# Designing a minibinder against a DUF3168 protein

A binder for this DUF3168 domain-containing protein from Alphaproteobacteria has to cover a mixed surface: β-strands that expose aromatic side chains, bordered by an acidic loop. The chemical problem is to bury the rings without stranding nearby charges. All structures and binding outcomes here came from computation, and none was measured.

Target sequence: MSAGWELQKAVYDALSVPGVLAAPVYDDVPQGAAMPYVAIGDSTIALAGSKTDDGEDHSLTLHVWSQYAGRRETKELLGQIKAALHGRPLVLSGHALVRLRFDFASDFADVDEQTRHGVIRFAALTNPD

Starting binder, 87 residues: DLDDVESLEEFARLADRVFRAQMSSLSPADRRRFGKRARRRFEAMAEALLGQLGPRDAAFLLVEVAYREARRRGDVSYREFLELVAQ

The predicted pose of the binder on its target:
Amino acid sequence: MSAGWELQKAVYDALSVPGVLAAPVYDDVPQGAAMPYVAIGDSTIALAGSKTDDGEDHSLTLHVWSQYAGRRETKELLGQIKAALHGRPLVLSGHALVRLRFDFASDFADVDEQTRHGVIRFAALTNPD
Amino acid sequence: DLDDVESLEEFARLADRVFRAQMSSLSPADRRRFGKRARRRFEAMAEALLGQLGPRDAAFLLVEVAYREARRRGDVSYREFLELVAQ
């Protein structure tokens, strides 16, 4: 499978371990899913620079939704995602994960003022094995 | 379109189109409910993303964020959402 698919799968598996997140994680969010939850967004892939080999740079975004009154639940979930992924040596079948690095996180009120939407982005570098 | 966003002015024009696409995906009742506060919240979000990224990267993420919000509310595809933005 592609490095992008293996990365998404490894991220899903890491976040699905009991006790890691205080909410379910989905790669395909069911209609009407109860909040809070975490959704894995599509990664974007660019070839790594032409310096050494044919590695790939990935940009991975995850989304948090919450209806807790206030910002705490969203910020806690973003922190849990960061702790679970930043710098972690996830195992990708057929690929080496060279680096997985936190980029940034932000959270916003949705147009529905009762819902908060958090985003967190990671940069990853993979090499073929 | 998104690959063409290289300046703050181009980002601001894109953000306006994305906001209008998001609002047009809502029912008339929801549009009335959210009112003028929806624009201020959207603009704050867009500014926060731009503060973290350059205009092109911020544009891609803004479209993704807005799409995910629209998708949560209805059965809109990514392609359909992009068509709304292009209007």

A script chose the swaps, all in the binder, and each mutant was compared with the best design so far. Residues belong to the binder unless attributed to the target.

## 1. Leu53Val/Val65Ser/Arg73Asp

Loop residue Leu53 touched target Phe104 and Arg121. On helix 4, Val65 lay against target His117, and Arg73 formed a salt bridge with target Asp110. Predicted binding was weaker. Val53 kept only the phenylalanine contact, Ser65 made glancing contacts, and Asp73 put negative charge beside the target aspartate. Repulsion probably contributed, though no swap was tested alone.

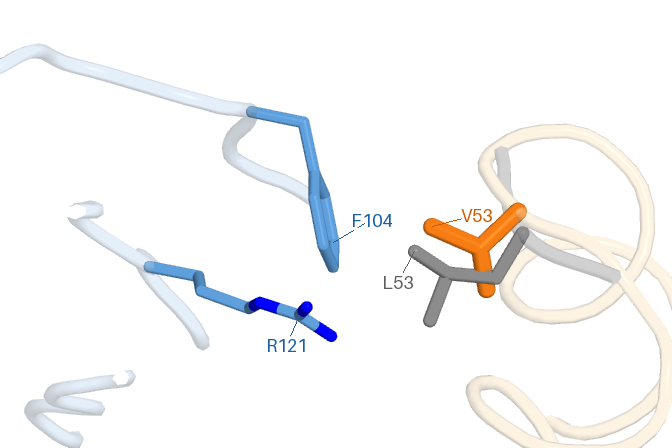
Leu53Val near target Phe104 and Arg121, with the old side chain gray, the new one orange and target residues blue. Each close-up shows one of several predicted models, with close polar atoms joined by dashes; only those that persist from model to model count as bonds in the text.

## 2. Leu61Pro

Leu61, on helix 4, rested against target Phe104. This mutant ranked worse. Pro61 made no lasting contact and the binder sat differently, perhaps because proline, lacking a backbone NH, disturbed the helix.

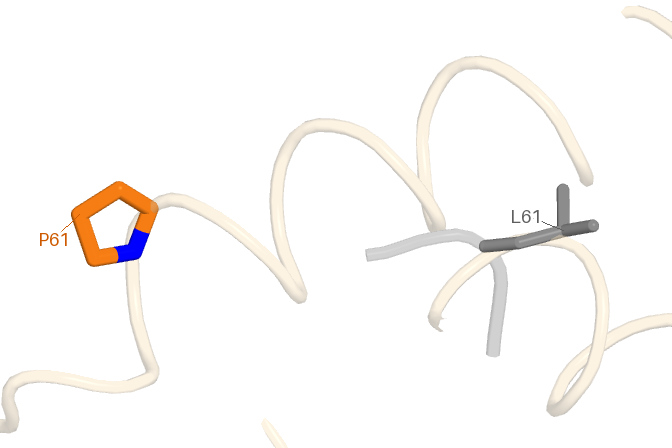
Leu61Pro, with the old binder overlaid on the new pose.

## 3. Arg41Met/Leu49Val/Leu61Phe

On helix 3, Arg41 hydrogen-bonded to the backbone of target Asp110 and Val111 and paired with target Glu113, while Leu49 touched target Phe104 and Phe108. Leu61 shared the first of those rings. Predicted affinity was far lower. No reliable pose emerged, so the contacts could not identify a cause.

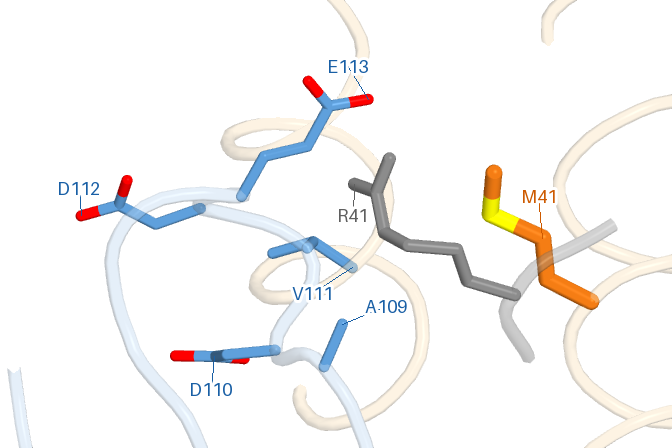
Arg41Met overlaid on the earlier pose, beside target residues Ala109 to Glu113.

## 4. Arg33Gln/Glu64Asp/Glu69Gln

Arg33, on helix 2, grazed target Asp112. On helix 4, Glu64 hydrogen-bonded to target His63, and Glu69 to target His117, close to the like charge of target Asp110. Predicted binding was essentially unchanged, and the swaps were not kept. Gln33 made no lasting contact, but Asp64 and Gln69 preserved both histidine bonds, which may explain the tolerance.

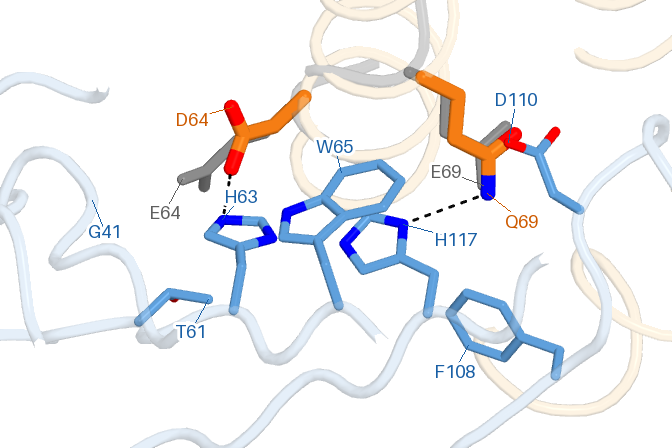
Glu69Gln and Glu64Asp near target His63, Trp65, Asp110 and His117.

## 5. Arg37Lys

Arg37, on helix 3, formed a salt bridge with target Glu113. The mutant ranked about the same and was set aside. Lysine kept the bridge, suggesting that either positive side chain could serve.

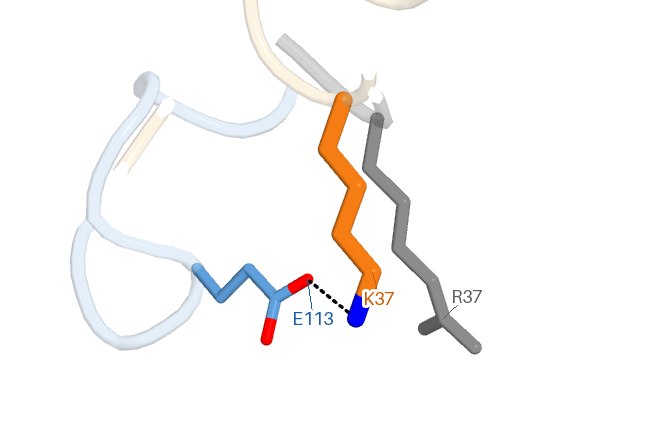
Arg37Lys beside target Glu113.

## 6. Arg68Trp

Arg68, on helix 4, lay against target His63. The swap was predicted to strengthen binding and was carried forward. Trp68 hydrogen-bonded to that histidine and also covered target Ala39 and Gly41. These small residues probably left room for a broad, flat ring to settle on the sheet. Elsewhere, Arg41 lost its salt bridge and moved a backbone hydrogen bond to target Ala109.

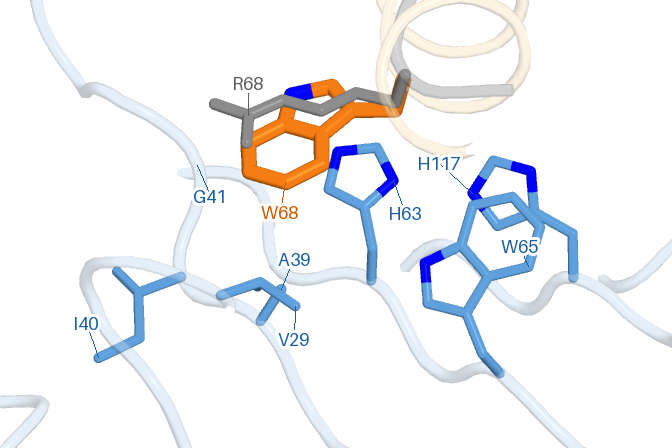
Arg68Trp near target Ala39, Gly41 and His63.

## 7. Phe34Leu

Phe34, on helix 2, touched target Val111 and Asp112. The predicted effect was negligible, and phenylalanine stayed. Leu34 retained only the valine contact, so nonpolar cover there may have been sufficient.

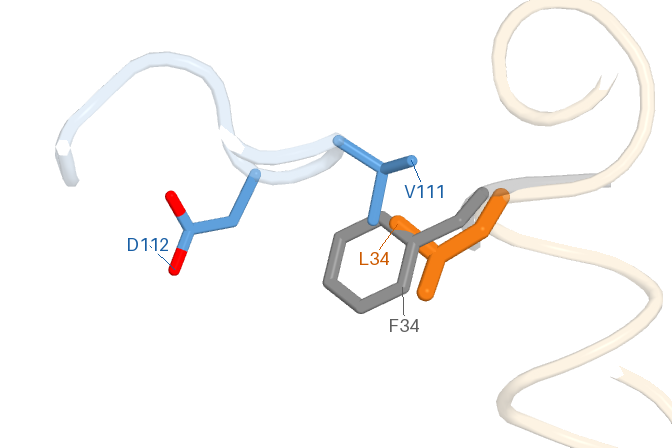
Phe34Leu beside target Val111 and Asp112.

## 8. Arg41Lys/Met45Phe/Ala48Pro

Along helix 3, Arg41 touched target Ala109 and Asp110, Met45 leaned on target Phe108, and Ala48 brushed the same ring. This mutant ranked far worse. Lys41 touched target Glu113 and Phe45 still met the ring, but Pro48 and the unchanged Leu49 lost contact with it. Trp68 also lost its hydrogen bond. Proline may have distorted the helix, although its effect was not isolated.

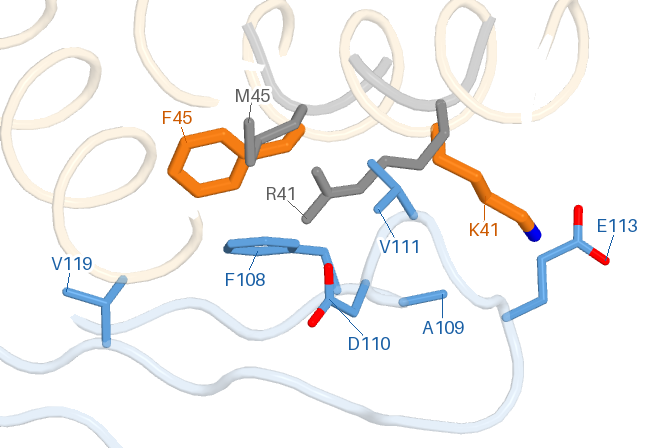
Arg41Lys and Met45Phe near target Phe108, Ala109, Asp110 and Glu113.

## 9. Gln52Glu/Leu61Met/Glu69Gln

Gln52, on helix 3, and Leu61 both touched target Phe104. Glu69 contacted target Trp65, Asp110 and His117. Predicted affinity was higher, and this became the best design so far. Glu52 made no lasting contact, while Met61 reached both Phe104 and Arg121 of the target. Gln69 kept its contacts without the charge repulsion, and Arg41 regained its salt bridge. Flexible packing and charge relief were both plausible contributors, though Glu69Gln had brought no net gain in mutant 4.

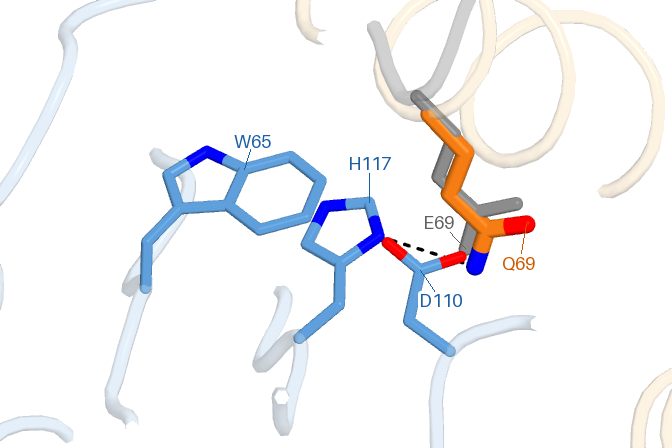
Glu69Gln among target Trp65, Asp110 and His117.

## 10. Leu53Gly/Glu64Val/Arg71Ile

Leu53 touched target Phe104, Glu64 met target Thr61 and hydrogen-bonded to target His63, and Arg71, on helix 4, had no regular partner. The predicted effect was strongly negative. No dependable pose was found, leaving the cause uncertain, but glycine could not have supplied leucine's packing, nor valine the hydrogen bond.

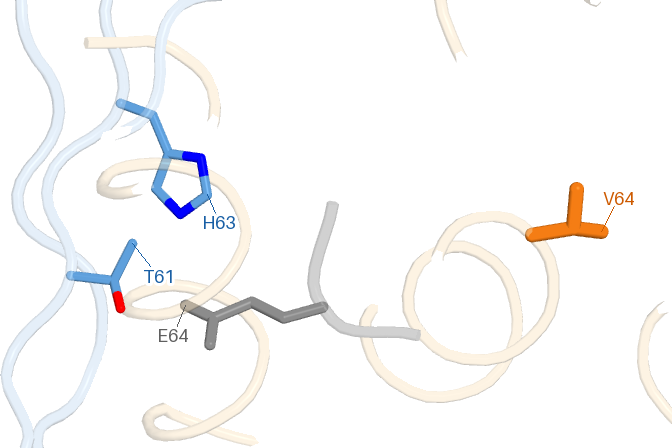
Glu64Val overlaid on the earlier pose, near target Thr61 and His63.

## 11. Arg37Tyr/Met61Ser/Arg72Tyr

Arg37 paired with target Glu113, and Met61 touched target Phe104 and Arg121. Arg72, on helix 4, lay against target Met35 and Trp65 and bridged to target Asp110 and Asp112. Together the swaps were predicted to weaken binding greatly. Tyr72 kept the packing, but neither tyrosine could form salt bridges. Ser61 traded nonpolar contact for a hydrogen bond to target Arg121, whose bridge to Asp57 disappeared. Lost charge pairing and lost burial probably both mattered.

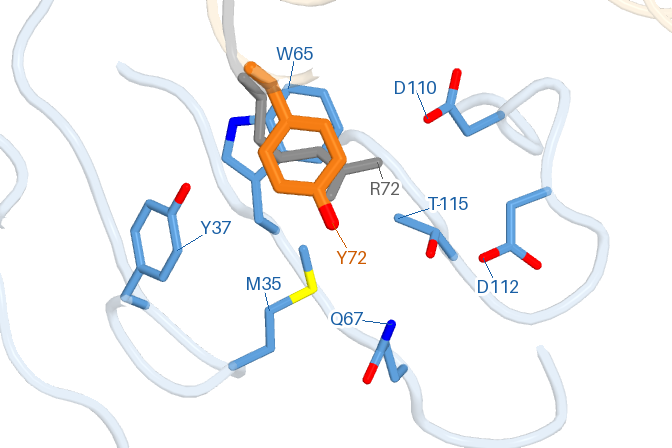
Arg72Tyr near target Met35, Trp65, Asp110 and Asp112.

## 12. Leu49Ala/Met61Glu/Arg71Leu

Leu49 spanned target Phe104 and Phe108, Met61 met target Phe104 and Arg121, and Arg71 had no persistent contact. Predicted binding was much weaker. Ala49 reached neither ring, Glu61 touched only the first, and Leu71 remained unengaged. The aromatic patch was probably left poorly covered, with a charge against it.

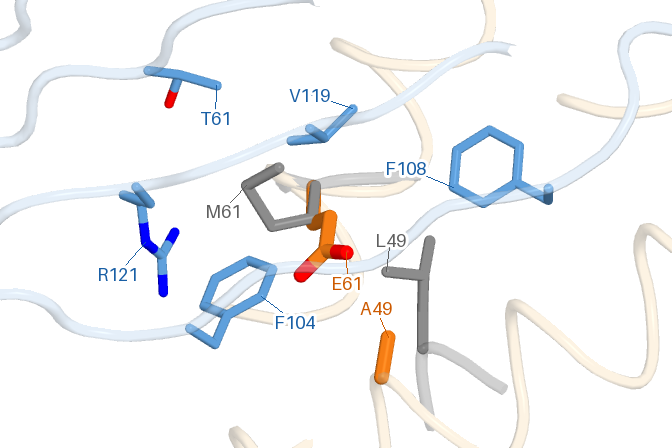
Met61Glu and Leu49Ala near target Phe104, Phe108 and Arg121.

## 13. Leu49Asp/Glu64Gln/Val65Ala

Leu49 covered the two target phenylalanines, Glu64 hydrogen-bonded to target His63, and Val65 touched target Phe108, His117 and Val119. The mutant ranked far worse. Asp49 only skimmed the surface, Gln64 lost the hydrogen bond, and Ala65 retained just the phenylalanine. Trp68 also lost contact with target Ala39. A carboxylate facing the rings and the missing bond were both likely costs.

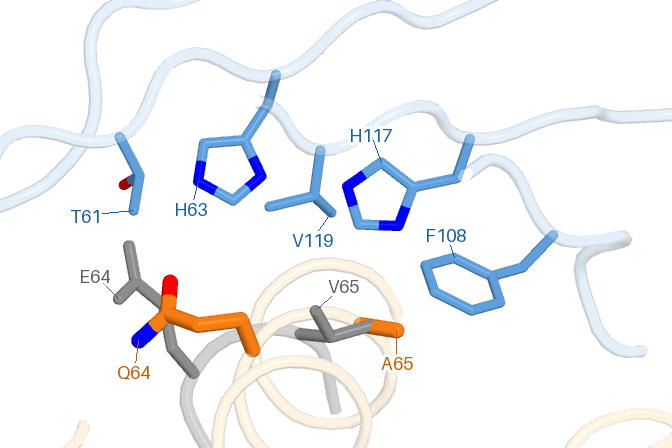
Val65Ala and Glu64Gln near target His63, Phe108, His117 and Val119.

## 14. Glu10Asp/Arg41Ala/Val65Ala

Glu10, on helix 1, had no regular target contact. Arg41 touched target Ala109 and paired with target Glu113, while Val65 met target Phe108, His117 and Val119. Predicted binding was stronger, and all three swaps were kept. Asp10 stayed unengaged, Ala41 grazed the acidic loop, and Ala65 again kept only the phenylalanine. Meanwhile, Met61 gained target Val119 and Trp68 gained target Trp65. Smaller side chains may have let these neighbors settle better, though no single swap could be credited. The result also suggested that Val65Ala alone did not explain mutant 13.

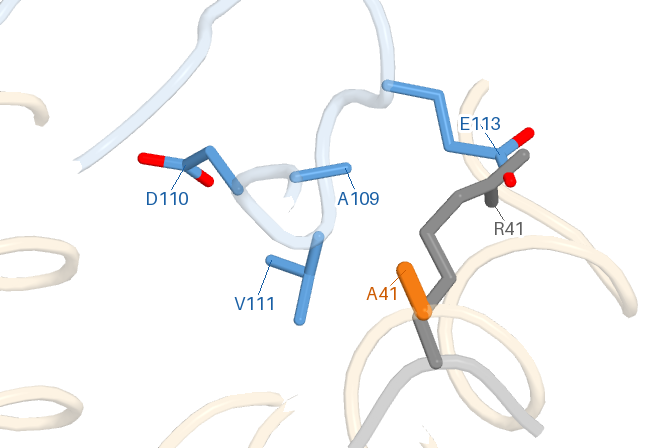
Arg41Ala beside target Ala109, Asp110, Val111 and Glu113.

## 15. Leu2Ile/Ala38Gly/Ala48Gln

Leu2 lay in a loop without a target partner. On helix 3, Ala38 touched target Val111 and Ala48 brushed target Ser106 and Phe108. Predicted affinity hardly moved, and the swaps were dropped. Ile2 stayed unengaged and Gly38 loosened the valine contact, while Gln48 hydrogen-bonded to target Ser106 and the target Asp107 backbone. These bonds may have merely replaced bonds to water or offset the lost packing.

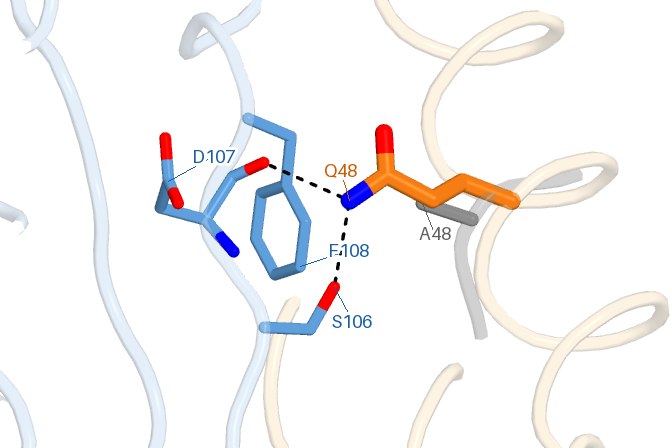
Ala48Gln near target Ser106, Asp107 and Phe108.

## 16. Ala44Arg

Ala44, on helix 3, made no sustained target contact. The mutant ranked about level and was not adopted. Arginine found no partner either, which probably explained the result.

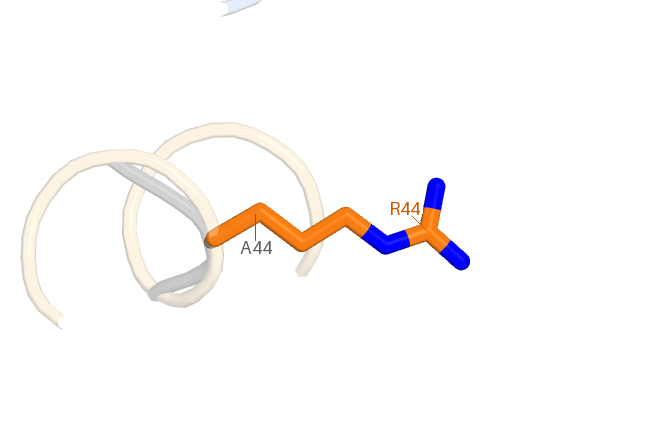
Ala44Arg, with no target residue close enough to be drawn.

## The final design and what the target favors

Mutant 14 was the best overall, carrying Glu10Asp/Arg41Ala/Gln52Glu/Leu61Met/Val65Ala/Arg68Trp/Glu69Gln. It ranked far better than the start, with a confidently predicted interface.

Final binder: DLDDVESLEDFARLADRVFRAQMSSLSPADRRRFGKRARRAFEAMAEALLGELGPRDAAFMLVEAAYWQARRRGDVSYREFLELVAQ

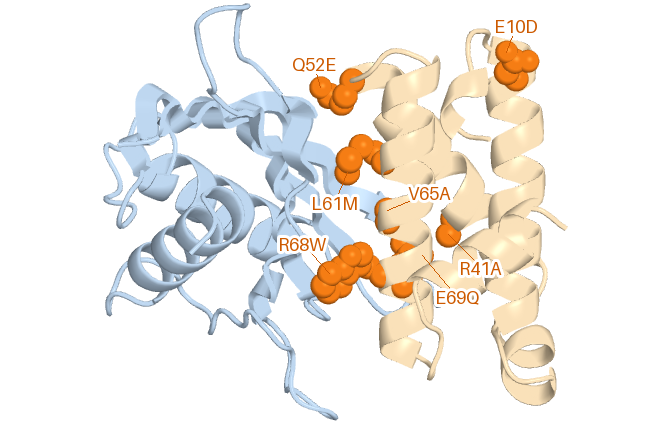
The final complex, with the target pale blue, the binder pale orange and side chains that differ from the start as orange spheres.

The predictions favored nonpolar cover for target Phe104 and Phe108, supplied by Met45, Leu49, Leu53 and Met61, with alanine sufficient at binder position 65. They also favored a large aromatic at binder position 68, over target Ala39, Gly41 and His63. Tryptophan there was the only predicted gain traced to a single swap.

Around this core, the preferred designs had an acidic residue at binder position 64 for target His63 and a neutral amide at 69 for target His117. Positive side chains at 37, 72 and 73 met the target's Asp110, Asp112 and Glu113, while Asp57 paired with target Arg121 and Phe34 covered target Val111. Arginine at 41 was dispensable.

The predictions disfavored proline in the contacting helices, shrinking or charging binder positions 49 and 61, shortening Leu53, and removing the positive charges at 37, 72 and 73. Most of these warnings came from combined swaps, so each position's share remained uncertain.